# Reading the interface of a HigB-2 minibinder

The starting design is an 81-residue, three-helix minibinder modelled against the bacterial toxin HigB-2.

Target: MKSIFVESTIFEKYRESYLTDDEFSLFQAELMSDPKKGEVIQGTGGLRKIRVAGKDKGKRGGSRVIYYFLDDLQRFYLLTIYSKNEMSDLTADQKKQLKAFMEAWRNEQS

Starting binder: DLNKLLIDFFGLLVQFFILSNKSDTSEERREKRKKIFESQFEEFRSLLEIFEKSPDISEKTLKIAEEAYDIWKKKLAELMQ

Computed backbone of the complex, before any changes:
């Protein structure tokens, strides 16, 4: 049986810097109850960004997770985690490249 | 596992784009970002080498990965100037 959550190595490496185990468990439960809660990043083919309260901070002062929800398998792919002050706008070219990779990856899933 | 390799690559790509768009306000911050980029570039190179040797990676996916690698090289060269 495959995991409901698949973590990229980058996410796995940095998660503990942003979230305690308890905070991560709450985040996972939140996603399972509302998989599409994260805002779609337009132009990326379905990547989502969600604010996560961590290290006793509110969501505004906490972290962001970039993820993809594959509805057919009911599976979350947790791609990266970063702090609020590390976020910048993705350019149109960057969104296009992410979309191209998303589409290629989805085709390899079928 | 091909799916895990693709997800790892995807995560590195997203992280690279998020970091590459920030402006540096000091030489200290620029140097910190350069070190991060250099470290992640080596991880990226390692994954690309695996993709190039894998019969299960589509040509389309490999071309996308190679294109991202070229963008990363250019960004790192800019930071070294």
């Amino acid at each position: 049986m495959k995991s409901i959550f698949v973590e990229s190595t980058i996410f796995e490496k940095y998660r503990e810097s942003y979230l305690t185990d308890d905070e991560f468990s709450l985040f996972q439960a939140e996603l399972m109850s509302d998989p599409k809660k994260g805002e779609v990043i337009q132009g990326t083919g379905g990547l989502r960004k969600i604010r996560v309260a961590g290290k006793d901070k509110g969501k505004r002062g906490g972290s962001r997770v970039i993820y993809y929800f594959l509805d057919d398998l009911q599976r979350f792919y947790l791609l990266t985690i970063y702090s609020k002050n590390e976020m910048s706008d993705l350019t149109a070219d960057q969104k296009k490249q992410l979309k191209a990779f998303m589409e290629a990856w989805r085709n390899e899933q079928s | 596992d091909l799916n895990k390799l693709l997800i790892d690559f995807f995560g590195l790509l997203v992280q690279f784009f998020i970091l590459s768009n920030k402006s540096d306000t000091s030489e200290e911050r620029r140097e910190k970002r350069k070190k991060i980029f250099e470290s992640q570039f080596e991880e990226f190179r390692s994954l690309l080498e695996i993709f190039e040797k894998s019969p299960d990676i589509s040509e389309k996916t490999l071309k996308i990965a190679e294109e991202a690698y070229d963008i990363w090289k250019k960004k790192l060269a800019e930071l070294m100037q």

Binder helix 1 makes most of the contacts, lying across target strand residues such as L79 and T80 and the target helix bearing Q94, L98, F101 and W105. Binder helix 3 and the loop before it also meet that helix, while helix 2 offers a salt bridge from E43 to target K13.

All structures and outcomes here are predictions from a model, with no experiment behind them. Mutations are always in the binder, and each design is made from and compared with the best design so far.

## The start of helix 1

Q: What does L6D+F10S do?

A: Binder L6 rests on target W105, and F10 sits among target L47, L79, L98, F101 and M102. Predicted affinity falls sharply. S10 reaches only L79 and F101, while D6 stays on W105 but brings its negative charge near target E108. Lost hydrophobic packing and repulsion could both contribute.

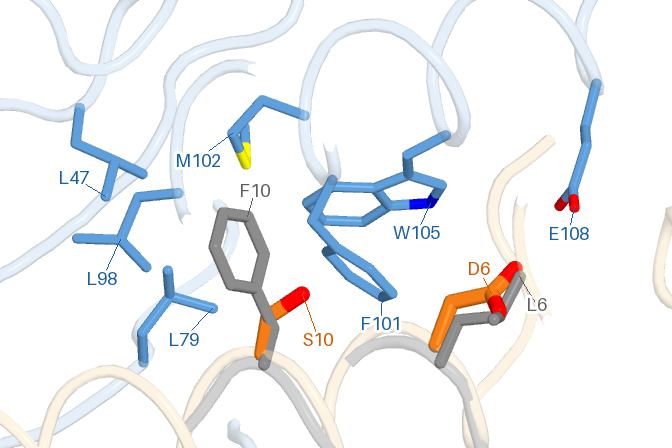
L6D+F10S near target L79, F101, W105 and E108, with old side chains gray, new ones orange and target residues blue. The close-ups each come from a single predicted structure, whose polar contacts are dashed; the text counts only contacts that most of the models share.

Q: How does D8V+I71F fare?

A: Binder D8 hydrogen-bonds to the backbone and side chain of target T9; I71, in helix 3, only grazes target Q97. This design is far inferior by the score. No reliable pose emerges, so its contacts cannot be read. Valine cannot make aspartate's side-chain hydrogen bonds, but the bulkier F71 might also be responsible.

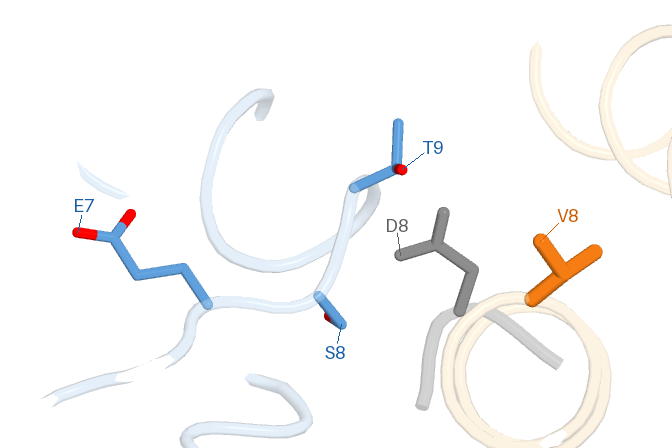
D8V beside target E7, S8 and T9.

Q: What happens with I7F?

A: Binder I7 lies against target S8, Y77, L79 and W105. The mutation is predicted to be advantageous and is carried forward. F7 keeps those partners and adds target V6, E7 and L78, suggesting that the broad ring fills this largely hydrophobic site more completely.

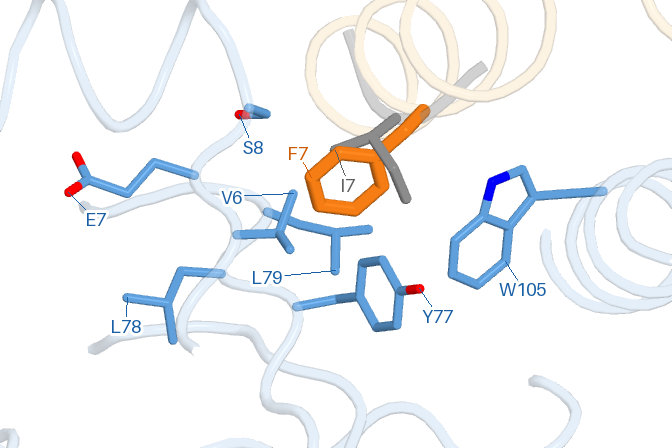
I7F among target V6, Y77, L78, L79 and W105.

## The loop leading into helix 3

Q: What is the effect of S58V+T61A?

A: Binder S58 and T61 both hydrogen-bond to target E108, and T61 also touches target A104. The pair is expected to reduce affinity greatly. V58 has no stable partner, and A61 contacts target F101 instead. Removing both hydroxyls from beside the carboxylate is the likely cost, though their shares cannot be separated.

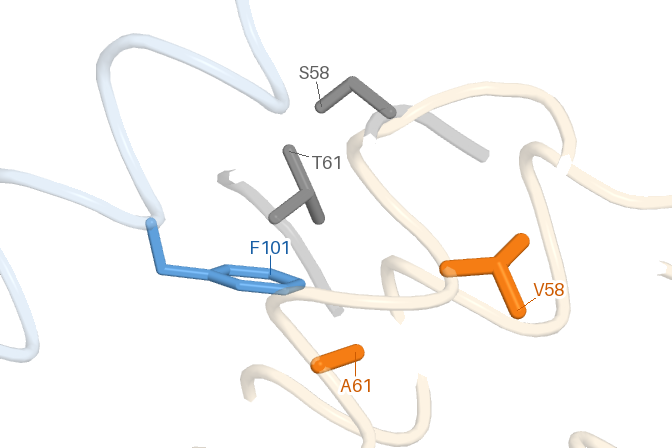
S58V+T61A with target F101, the old binder overlaid on the new pose.

Q: And S58T?

A: Binder S58 bonds to target E108 through both backbone and side chain. Predicted affinity is essentially unchanged, and S58 stays. Threonine makes the same bonds, presumably because it retains the hydroxyl.

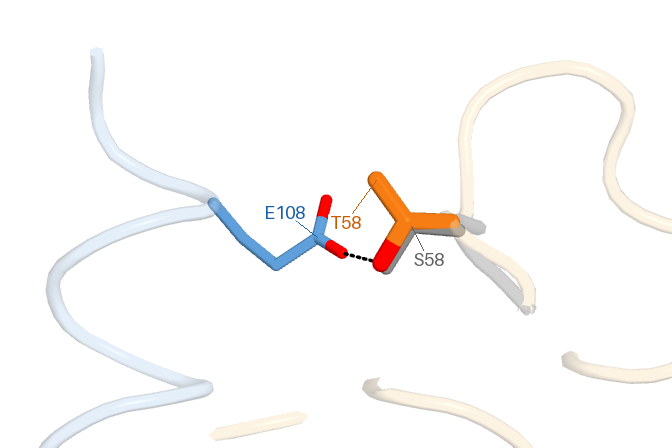
S58T next to target E108.

## The middle and far end of helix 1

Q: What does F17N+K22V do?

A: Binder F17 lies on target Q94, Q97 and L98. K22, in the following loop, touches target E86 and bonds to the backbone of target N85. The design is predicted to bind better, and both mutations are kept. N17 hydrogen-bonds to Q97 and, through its backbone, to Q94; V22 keeps only the E86 contact. Binder W72 also gains a bond to Q97. An amide may suit these glutamines better than a ring, but neither mutation is tried alone.

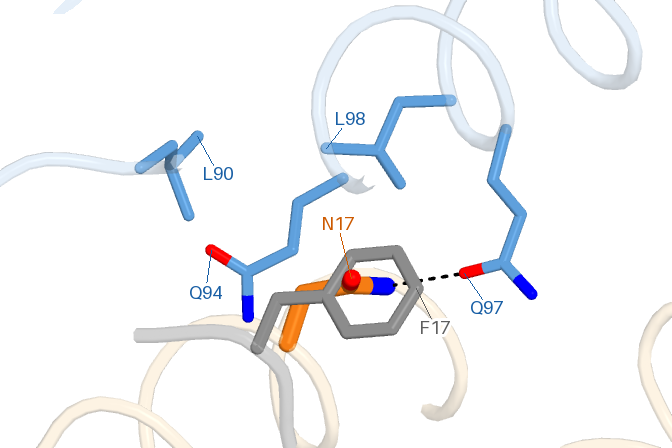
F17N facing target Q94, Q97 and L98.

Q: How does L13K+S20A compare?

A: Binder L13 nestles against target Q97, L98 and F101, and S20 hydrogen-bonds to target Q94. Predicted affinity falls steeply. K13 bonds to Q97 but leaves F101, A20 has no lasting contact, and binder N17 loses its bond to Q97. A charge beside hydrophobic residues and the missing hydroxyl are both plausible causes.

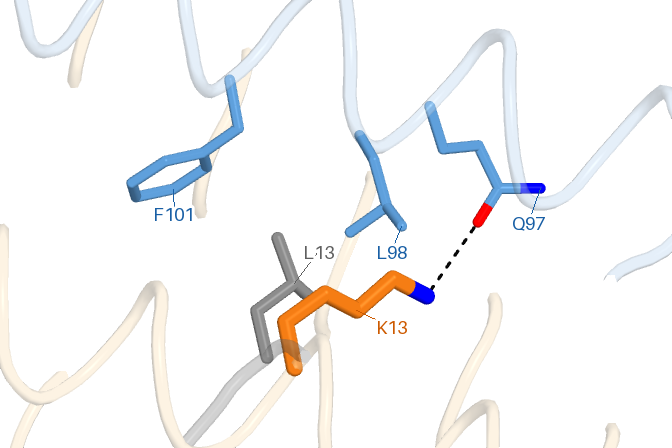
L13K near target Q97, L98 and F101.

Q: What comes of Q15I+N21Y?

A: Binder Q15 touches target I10 and bonds to target T80; N21 bonds to target S88, D89 and Q94. The pair is predicted to be tolerated, with no gain, and is not kept. I15 packs against I10 and T80, while Y21 merely brushes S88 and D89. New packing may offset the lost hydrogen bonds, or those bonds may contribute little.

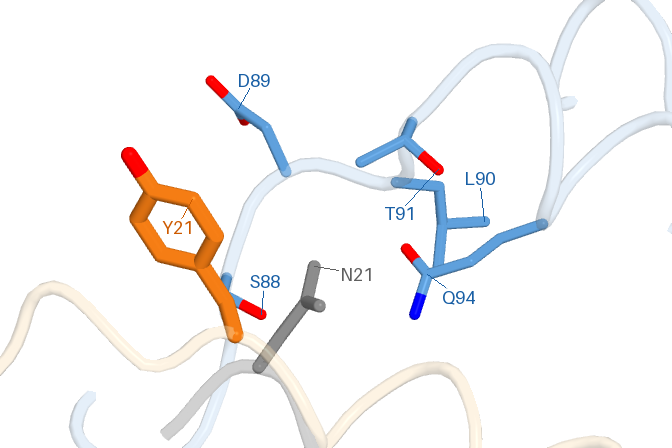
N21Y near target S88, D89 and Q94.

## Both ends of helix 1

Q: What does L6N do?

A: Binder L6 now rests against target E108. The mutant is predicted to bind much worse. N6 gains a hydrogen bond to E108, yet binder S58 loses its backbone bond to that residue and T61 leaves target A104. A polar group here may disturb the neighbouring contacts, so a new hydrogen bond need not be a net gain.

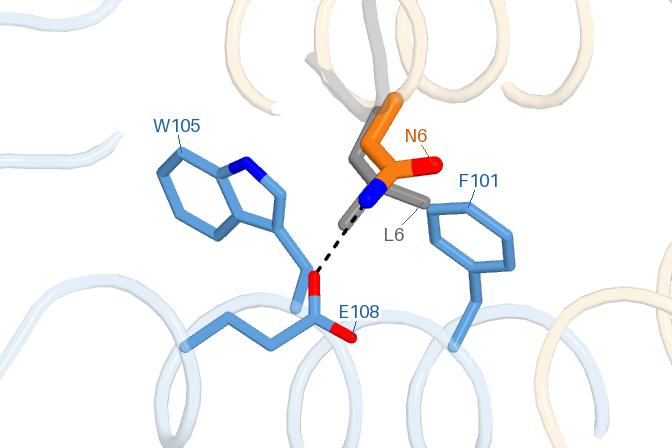
L6N with target F101, W105 and E108.

Q: How does F7H+D8S fare?

A: Binder F7 spans target V6 to S8, Y77 to L79 and W105, while D8 bonds to target T9. This pair is predicted to be severely damaging. The pose shifts, H7 loses E7, L78 and W105, and S8 in the binder finds no steady partner. The smaller, more polar ring and the lost T9 bonds may together loosen this end of the helix.

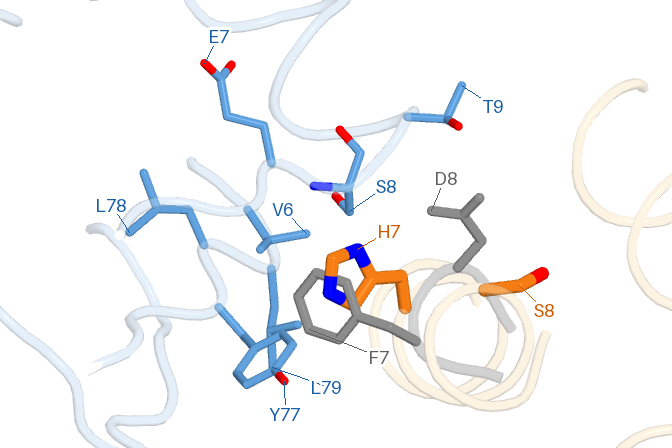
F7H+D8S near target V6, T9, Y77 and L79.

Q: What about L6V+V22Y?

A: Binder L6 contacts target E108, and V22 contacts target E86. The design is about level by the score and is not adopted. V6 meets target F101, and Y22 meets target M87. Staying nonpolar at position 6 may be what distinguishes this from L6N. Contacts alone do not explain the difference, since binder S58 and T61 suffer similar losses in both.

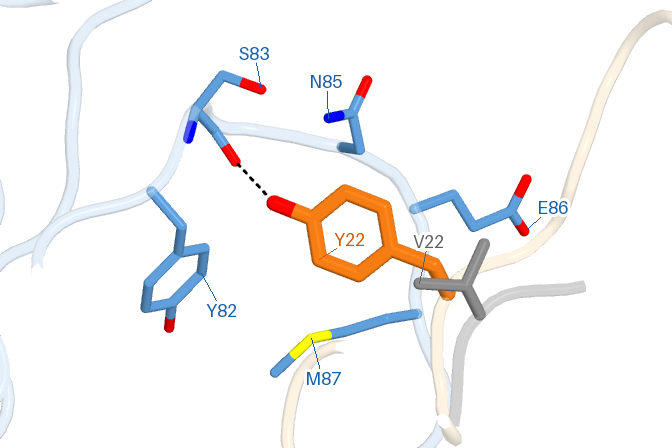
V22Y near target N85, E86 and M87.

Q: What happens with I18W?

A: Binder I18 sits against target Y82 and M87. Predicted affinity holds steady, so I18 remains. W18 additionally reaches target I41, I66, L90 and L98 and hydrogen-bonds to Y82. There appears to be room for a large ring, but why the added contacts bring no benefit is unclear.

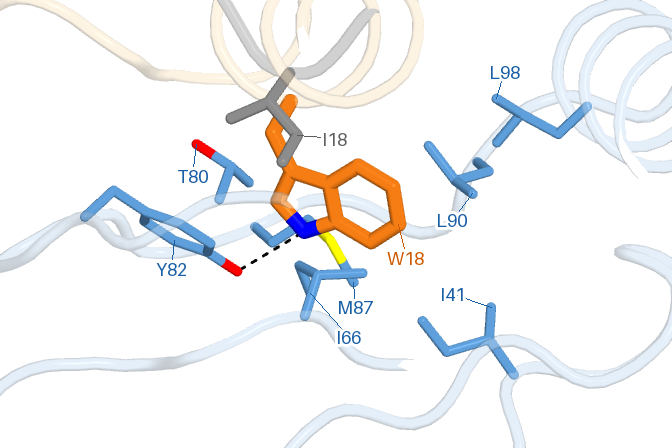
I18W among target I41, I66, Y82, M87, L90 and L98.

Q: What does L2A+F7I do?

A: Binder L2 hardly reaches target E108, whereas F7 covers the patch around target Y77 and L79. The pair is expected to reduce affinity substantially. A2 makes no stable contact, and I7 gives up target V6, E7 and L78. Since this reverses the earlier I7F gain, losing the ring probably matters, although L2A may add to the drop.

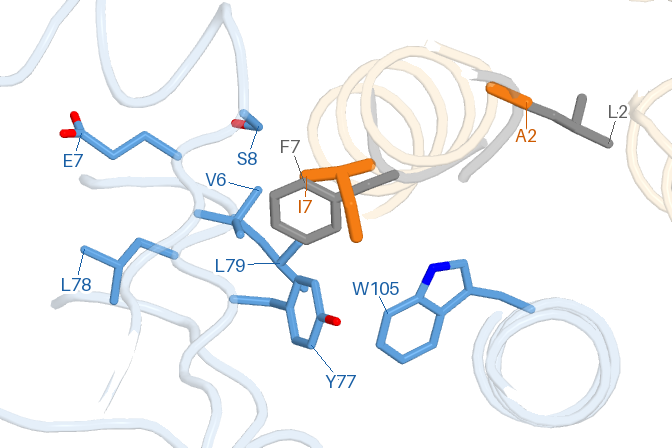
L2A+F7I with target V6, E7, Y77, L78, L79 and W105.

Q: And S20K?

A: Binder S20 hydrogen-bonds to target Q94. The mutant is inferior by the score. K20 only skims target E86 and S88, and binder N21 loses its backbone bond to S88. As with S20A, the Q94 bond disappears, suggesting that a short polar side chain fits best here.

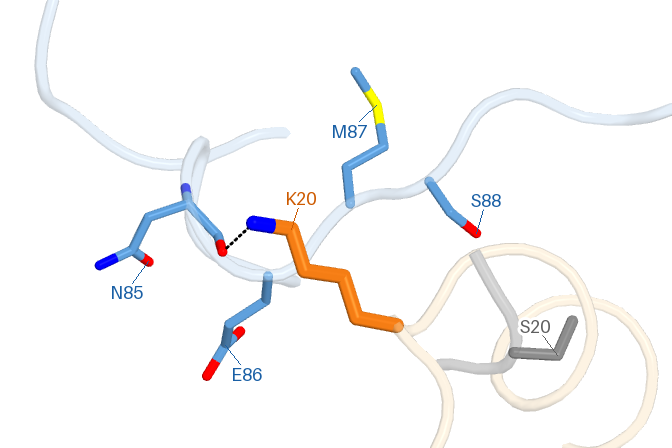
S20K near target E86 and S88, the old binder overlaid on the new pose.

## Helices 1 and 3 together

Q: How does L12I+A68I compare?

A: Binder L12 touches target I10, while A68, in helix 3, scarcely meets target Q97. Predicted affinity rises, and both mutations are carried forward. I12 keeps the I10 contact, I68 packs against Q97 and target F101, and binder W72 also settles against Q97. The larger side chain at 68 may fill a gap, though its effect is not isolated from L12I.

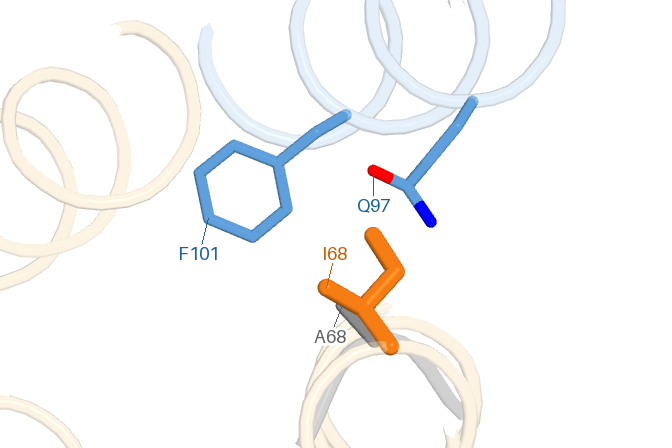
A68I beside target Q97 and F101.

## Position 18 and outlying residues

Q: What is the effect of I18S+E38K?

A: Binder I18 contacts target Y82 and M87; E38, in helix 2, has no regular target partner. This design is predicted to bind worse. S18 retains only M87, and K38 remains unengaged. Hydrogen bonds from binder Q15 to target T80 and binder N17 to target Q94 are lost, pointing tentatively to position 18.

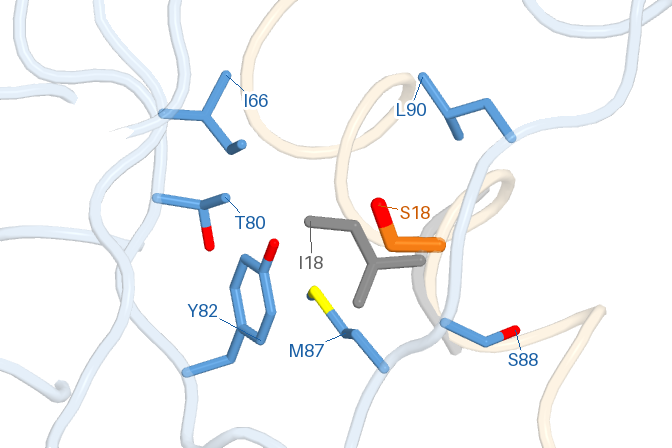
I18S near target T80, Y82 and M87.

Q: What does I18S do alone?

A: The same isoleucine, lying on target Y82 and M87, is replaced. Predicted affinity falls. S18 still touches both, but the same Q15 and N17 bonds vanish, so this mutation suffices for a loss. Given that tryptophan is tolerated, nonpolar bulk probably helps seat this part of the helix.

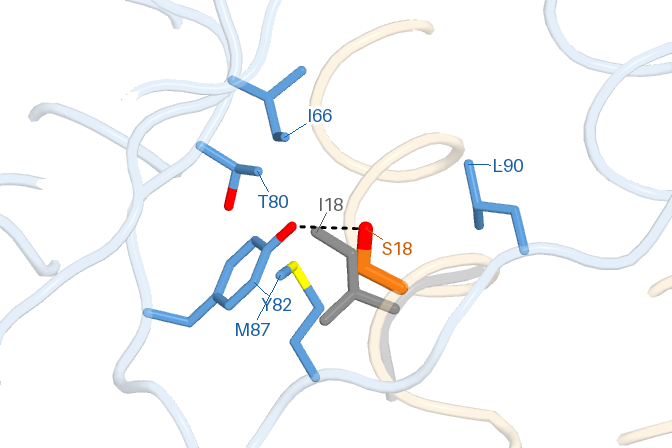
I18S with target I66, Y82, M87 and L90.

Q: How does N3K+I18S fare?

A: Binder N3 touches target Q109, and I18 touches target Y82 and M87. The combination is predicted to be damaging. K3 keeps the Q109 contact, S18 keeps only M87, and binder N17 again loses a bond to target Q94. I18S could account for this, with no evident rescue from N3K.

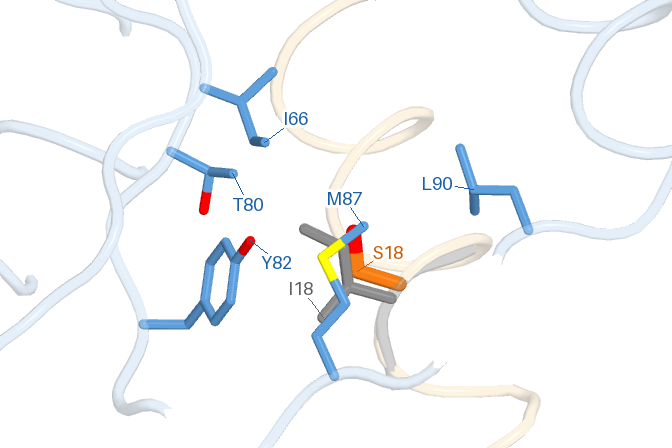
I18S alongside target I66, T80, Y82 and M87.

Q: What does R29Q do?

A: Binder R29, in helix 2, has no persistent contact with the target. Predicted affinity stays much the same, and the mutation is not kept. Q29 is equally unengaged, which probably explains the indifference.

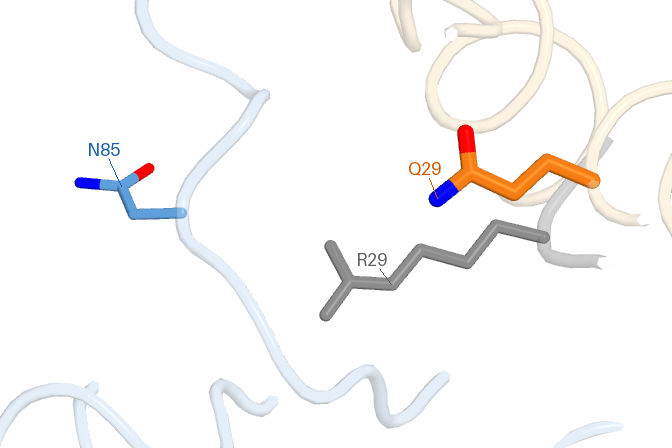
R29Q shown with target N85.

## What the target wants

The overall best design carries I7F+L12I+F17N+K22V+A68I. It is far superior to the start by the score, and its interface is predicted with confidence.

Final binder: DLNKLLFDFFGILVQFNILSNVSDTSEERREKRKKIFESQFEEFRSLLEIFEKSPDISEKTLKIAEEIYDIWKKKLAELMQ

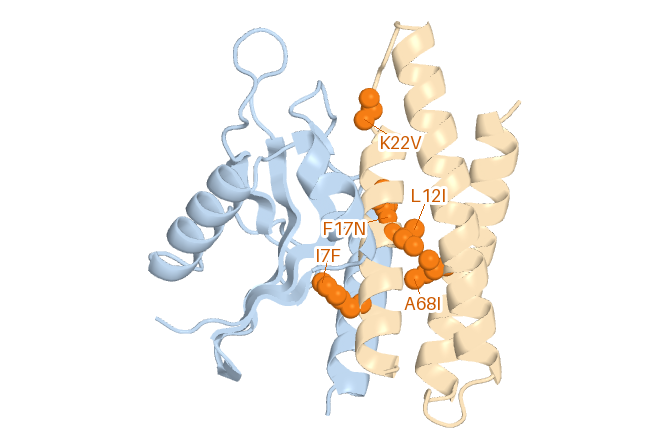
The whole final complex, with the target pale blue, the binder pale orange and side chains that differ from the start as orange spheres.

The predictions favor a hydrophobic face on binder helix 1. Single mutations support phenylalanine at 7 against target Y77, L78, L79 and W105, a sizeable nonpolar residue at 18 against target Y82 and M87, and leucine over asparagine at 6. Paired mutations suggest keeping F10 and L13 and placing isoleucine at 68, all against target F101.

Around that face, they favor short polar side chains: binder D8 for target T9, N17 and S20 for target Q94, and hydroxyls at 58 and 61 for target E108. Apart from position 20 and the serine-to-threonine swap at 58, this evidence comes from pairs.

The models argue against small polar or charged replacements on the hydrophobic face, lysine at 20, and removing both hydroxyls beside target E108. Extra contacts alone, as with I18W, do not ensure higher predicted affinity.